Interviewer: The target is bacterial D,D-heptose 1,7-bisphosphate phosphatase: MRPAIFIDRDGTINTYIPHLTKPESLSLIAGSGEAIAKLNKAGFVVIVITNQSVISRGLLTEAGLQKIHKKLRDMLFMHKAVIDRIYFCPHHPDYGEHRICNCRKPSPGLIQQAIQDHGIDVKKSVVIGDNITDIKAGWAAGCSAALVLTGLGKQMLSKMDKNATNKLAYIGDNLLDVANQILKKNVVD

The starting minibinder is: MKLSKKEKKVLKKFRKKLKKTKIPFRVLREALKVIFETKNDEFAMLLYNLAMARHDELERERRKQ

Designer: Every structure and every effect on binding discussed here comes from computation, not experiment.

Interviewer: What does Leu32→Lys/Phe36→Tyr do in the binder's second helix?

Designer: It comes out ahead in the prediction and becomes the running best. Leu32 rests against target Asn40 and Val82; lysine keeps the Val82 contact and forms a salt bridge with target Asp84. Tyr36 retains phenylalanine's contact with target Lys80, adds packing against target Asn40 and Lys41, and hydrogen-bonds to Asn40 and the Lys80 backbone. Both swaps add polar partners, so either could be responsible.

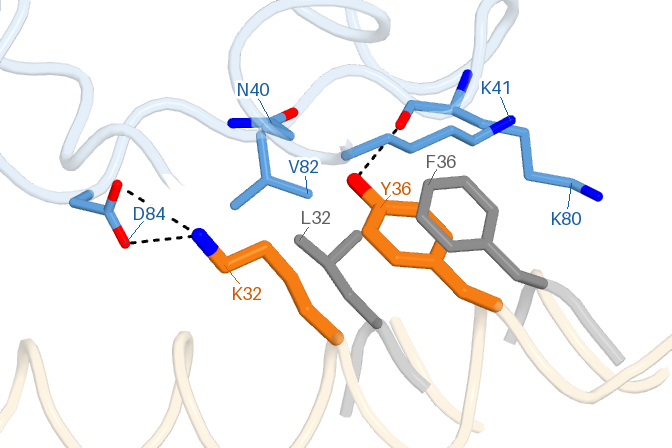
Leu32→Lys/Phe36→Tyr, with old side chains gray, new ones orange, and target Asn40, Lys41, Lys80, Val82 and Asp84 blue. Throughout, dashed lines are the polar contacts of just the one model drawn; only those that persist from model to model count as bonds in the text.

Interviewer: How about Phe25→Asn/Arg63→Asn?

Designer: That variant comes out behind. Asn25, in the second helix, keeps phenylalanine's contact with target His118 and adds a hydrogen bond to the backbone of target Asp117. Binder position 63, in the third helix, only grazes the target either way. The new bond may not repay the loss of a broad aromatic surface.

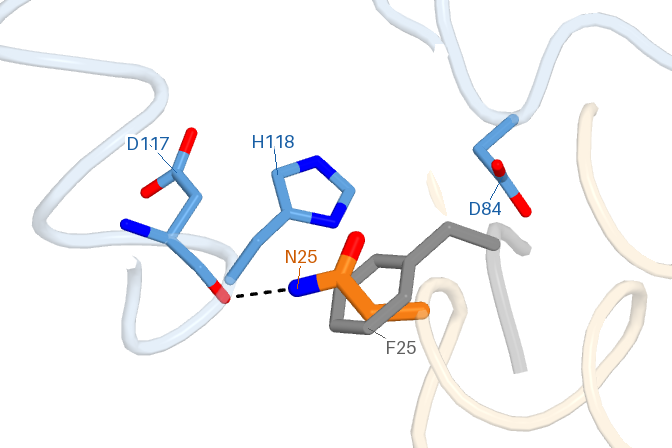
Phe25→Asn beside target Asp84, Asp117 and His118.

Interviewer: And Tyr36→Asp alone?

Designer: The prediction puts it behind. Aspartate keeps none of tyrosine's contacts, and binder Lys32 gains packing against target Asn40 but loses its salt bridge. A short, charged side chain seems poorly suited to covering this patch, despite the target lysines nearby.

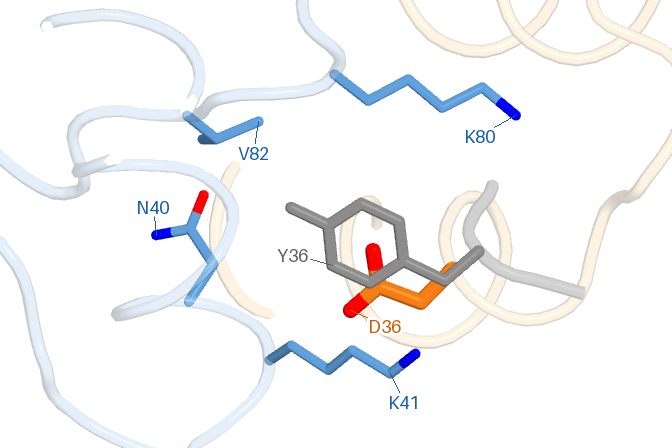
Tyr36→Asp with target Asn40, Lys41, Lys80 and Val82.

Interviewer: What happens with Leu28→Val/Tyr48→Leu?

Designer: It falls far behind. In the running best, Leu28 lies against target Asp84, while Tyr48, in the third helix, meets target Phe77 and hydrogen-bonds to target Asp74 and the Arg73 backbone. Valine has less reach, and leucine cannot make those bonds. Either might matter, but the variant has no reliably modelled placement to inspect.

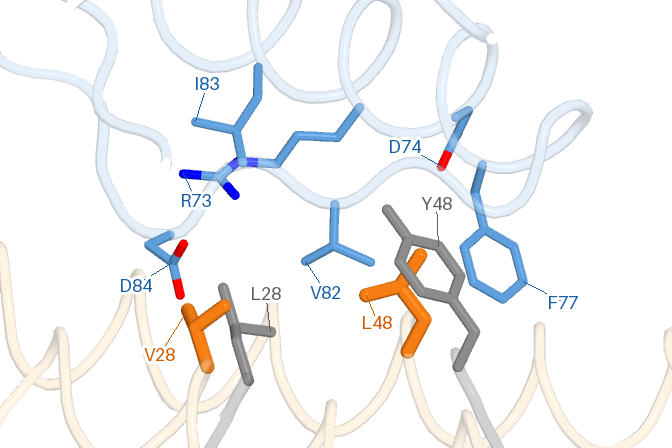
Leu28→Val/Tyr48→Leu among target Arg73, Asp74, Phe77 and Asp84.

Interviewer: Where does Phe25→Trp/Glu59→Arg land?

Designer: Far behind, again with an uncertain pose. Beforehand, Phe25 touches target His118 and Glu59 brushes target Arg85. Tryptophan could be too bulky, or the new arginine could repel Arg85, but both ideas are conjecture.

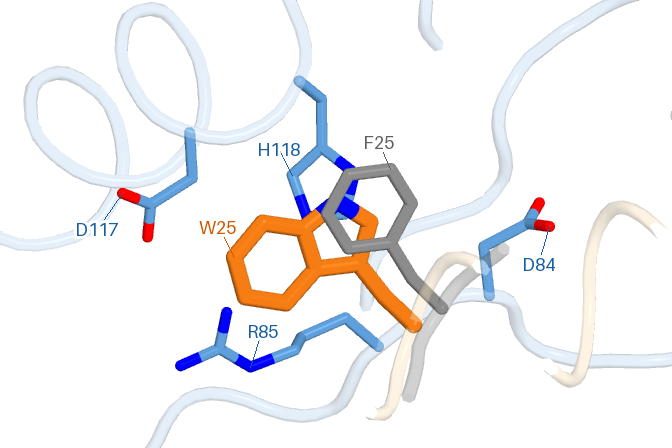
Phe25→Trp near target Asp84, Arg85, Asp117 and His118.

Interviewer: What about Leu28→Lys by itself?

Designer: This comes out far behind in the prediction. Because leucine sits against target Asp84, lysine might seem to offer a salt bridge, yet no dependable pose emerges. Perhaps the position is too enclosed for a charge, which is costly to strip of water.

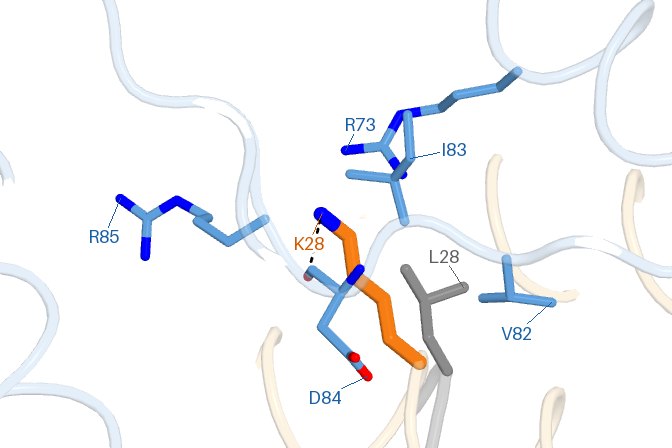
Leu28→Lys with target Arg73, Val82, Ile83, Asp84 and Arg85.

Interviewer: How does Phe25→Arg/Arg62→Asp fare?

Designer: It ends up behind. Like asparagine, Arg25 touches target His118 and bonds to the target's Asp117 backbone. Asp62 removes a positive charge near target Arg85 but finds no lasting partner, and binder Lys32 now lies near the similarly charged target Arg2. Losing the phenyl ring is again a plausible cost.

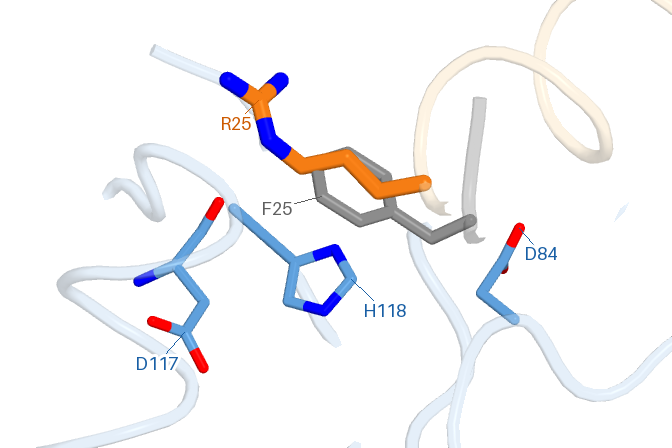
Phe25→Arg beside target Asp84, Asp117 and His118.

Interviewer: And Met45→Gln, in the third helix?

Designer: It comes out ahead and joins the running best. Glutamine is similar in length to methionine but more polar. Both lie against target Phe77, so the contacts don't explain the gain.

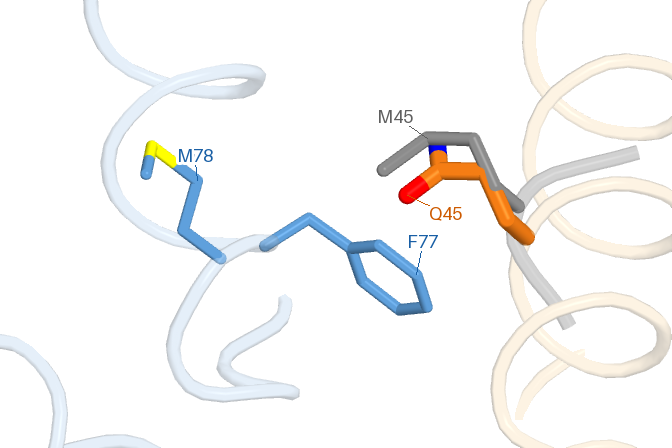
Met45→Gln with target Phe77 and Met78.

Interviewer: What comes of Tyr36→Trp/Ala44→Ser?

Designer: The pair is predicted to be behind. Tryptophan still covers target Asn40 and Lys41 but gives up tyrosine's hydrogen bonds and its contact with target Lys80. Binder position 44 only skims target Phe77 and Lys80 before and after, so an awkward fit of the larger ring seems the likelier cause.

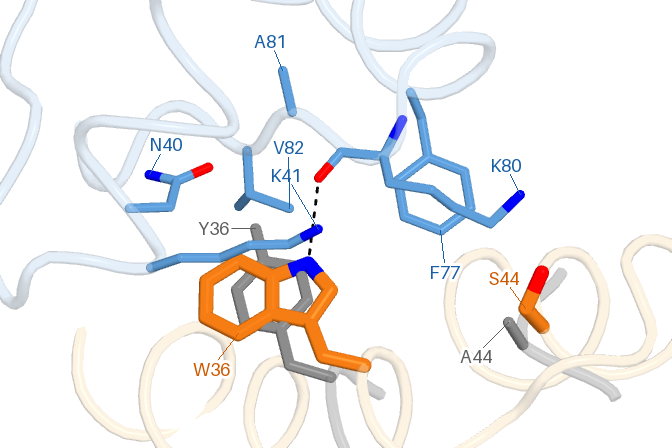
Tyr36→Trp/Ala44→Ser among target Asn40, Lys41, Phe77 and Lys80.

Interviewer: What about Phe25→Trp/Lys32→Asn?

Designer: That drops far behind. Phe25 at this stage touches target Arg85, Asp117 and His118, and tryptophan loses Asp117. Asn32 keeps target Val82 but loses target Asn40 and the Asp84 salt bridge. Binder Tyr36 also loses its hydrogen bonds, although others form elsewhere. Lysine's reach and charge probably matter, but tryptophan may share the blame.

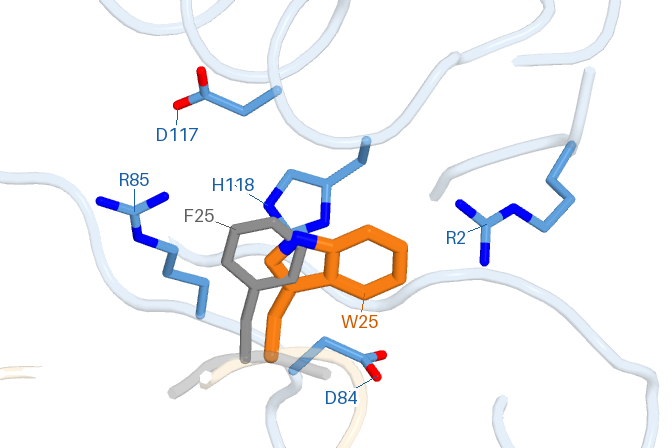
Phe25→Trp with target Arg2, Asp84, Arg85, Asp117 and His118.

Interviewer: How does Arg29→Tyr do, in the second helix?

Designer: It comes out behind. Arg29 presses against target Arg2 despite their like charges. Tyrosine removes that pairing but only brushes target Arg2, Val45 and Asp84, while binder Phe25 loses target Arg85. The lost packing may outweigh any electrostatic relief.

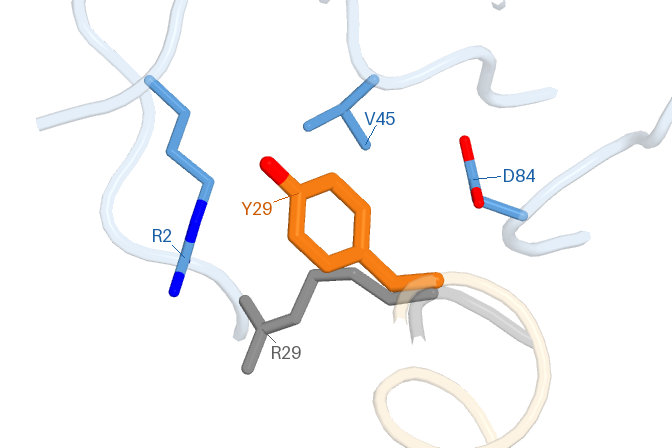
Arg29→Tyr near target Arg2, Val45 and Asp84.

Interviewer: And Arg29→Gly/Tyr36→Val?

Designer: The prediction places it ahead, and both swaps carry forward. Glycine removes the like charge beside target Arg2 and scarcely meets target Asp84. Valine keeps the packing against target Asn40 and Lys41 without tyrosine's hydrogen bonds. Meanwhile, binder Lys32 and Tyr48 gain bonds to the target backbone at Phe44 and Asp74, and the backbone of binder Thr38 bonds to target Lys80. Smaller side chains may let the binder settle better, though neither swap is isolated.

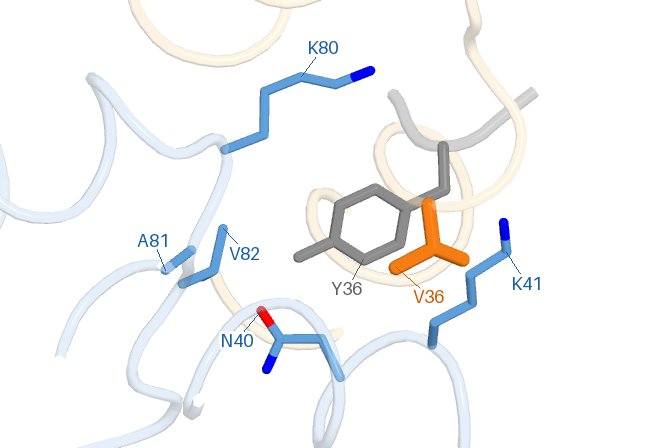
Tyr36→Val with target Asn40, Lys41, Lys80 and Val82.

Interviewer: What does Ala44→Lys/Arg63→Pro give?

Designer: A variant that comes out behind. Lys44 reaches target Lys80, which alanine hardly touches, but Lys80 loses its salt bridge with binder Asp41 and its bond to binder Thr38. The added positive charge may disturb that arrangement. Pro63 gives up a faint contact with target Gln66 and could also distort its helix.

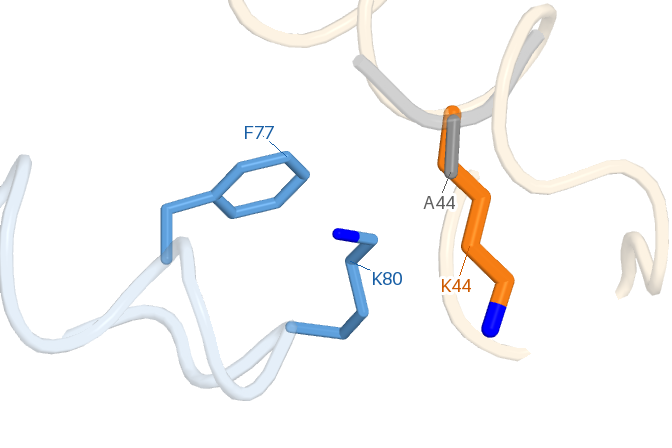
Ala44→Lys beside target Phe77 and Lys80.

Interviewer: How about His55→Tyr/Arg62→Tyr?

Designer: It lands behind the running best. Either residue at binder position 55 merely grazes target Arg73, and position 62 has no stable partner before or after. The contacts leave this result unexplained.

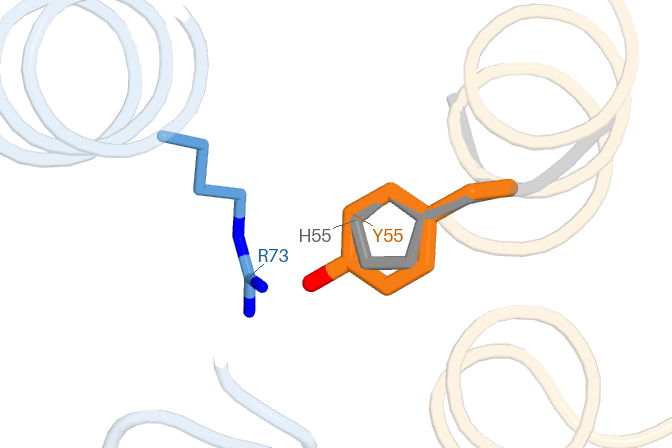
His55→Tyr with target Arg73.

Interviewer: And Gly29→Tyr/Arg62→Tyr?

Designer: This too comes out behind. Tyr29 adds packing against target Arg2, Val45 and Asp84, plus a backbone hydrogen bond to Asp84, while Tyr62 stays unengaged. However, binder Tyr48 loses its hydrogen bonds to target Arg73 and Asp74, and binder Arg26 approaches target Arg2. Filling one spot seems to unsettle more useful contacts elsewhere.

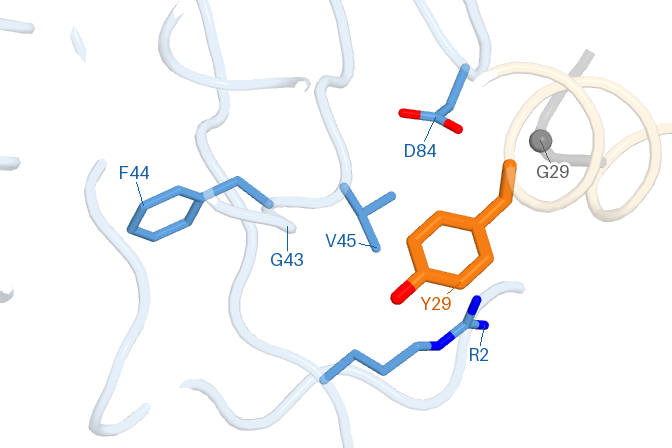
Gly29→Tyr among target Arg2, Phe44, Val45 and Asp84.

Interviewer: What happens with Leu28→Gln/Arg63→Gln?

Designer: The prediction leaves it far behind. Leu28 here lightly touches target Arg73, Val82, Ile83 and Asp84. Gln28 packs against Arg73 and Asp84 and hydrogen-bonds to Arg73, while Gln63 turns a glancing contact with target Gln66 into a hydrogen bond. Those gains don't explain the drop, but together with the lysine variant it suggests that position 28 should stay nonpolar.

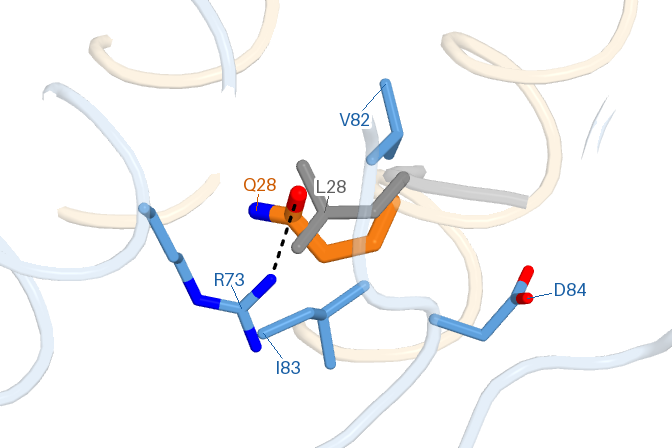
Leu28→Gln near target Arg73, Val82, Ile83 and Asp84.

Interviewer: How does Gln45→Ile/His55→Gln compare?

Designer: It comes out behind. Ile45 still meets target Phe77, Gln55 loses histidine's slight contact with target Arg73, and binder Tyr48 loses its bonds to the target backbone at Arg73 and Asp74. That indirect loss may be the cost, though it can't be assigned to either swap.

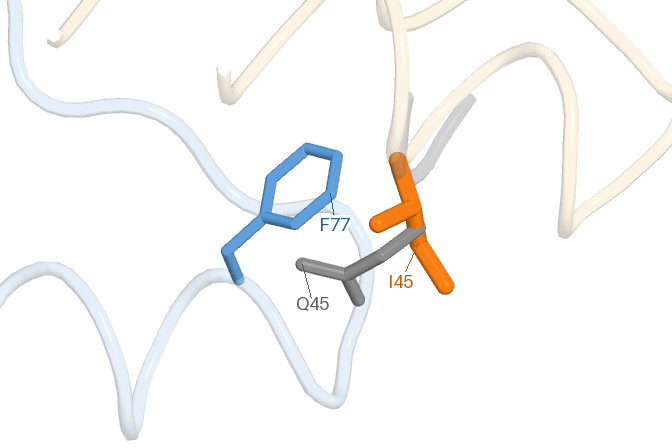
Gln45→Ile beside target Phe77.

Interviewer: Which design is best overall?

Designer: The one carrying Arg29→Gly/Leu32→Lys/Phe36→Val/Met45→Gln, which comes out far ahead of the start and has a confidently predicted interface. Its sequence is: MKLSKKEKKVLKKFRKKLKKTKIPFRVLGEAKKVIVETKNDEFAQLLYNLAMARHDELERERRKQ

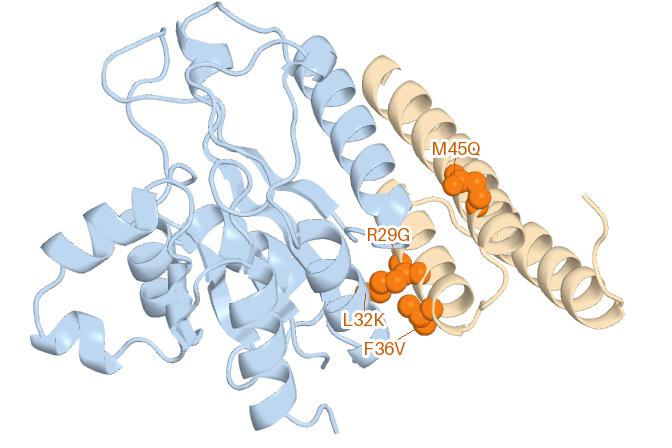
The final complex, with the target pale blue, the binder pale orange, and side chains that differ from the start as orange spheres.

Interviewer: So what does this target want from a binder?

Designer: On the binder's second helix, the predictions favor phenylalanine at 25 against target Arg85, Asp117 and His118, and leucine at 28. They favor a long positive side chain at 32, paired with target Asp84, and glycine at 29 together with valine at 36, which covers target Asn40 and Lys41.

Elsewhere in the favored model, binder Ile35, Gln45 and Tyr48 gather around target Phe77, with the tyrosine also hydrogen-bonding to target Arg73 and Asp74. Binder Met52 lies against that arginine, while binder Asp41 and the Thr38 backbone hold target Lys80, though those binder positions and Ile35 are never varied.

The predictions disfavor polar or charged residues at binder position 28, aspartate at 36 and tyrosine at 29. Less certainly, because the swaps come paired, they disfavor replacing Phe25 or Tyr48, tryptophan at 36 and lysine at 44. Overall, they favor preserving the bonds around binder Lys32, Asp41 and Tyr48 over adding a contact at their expense.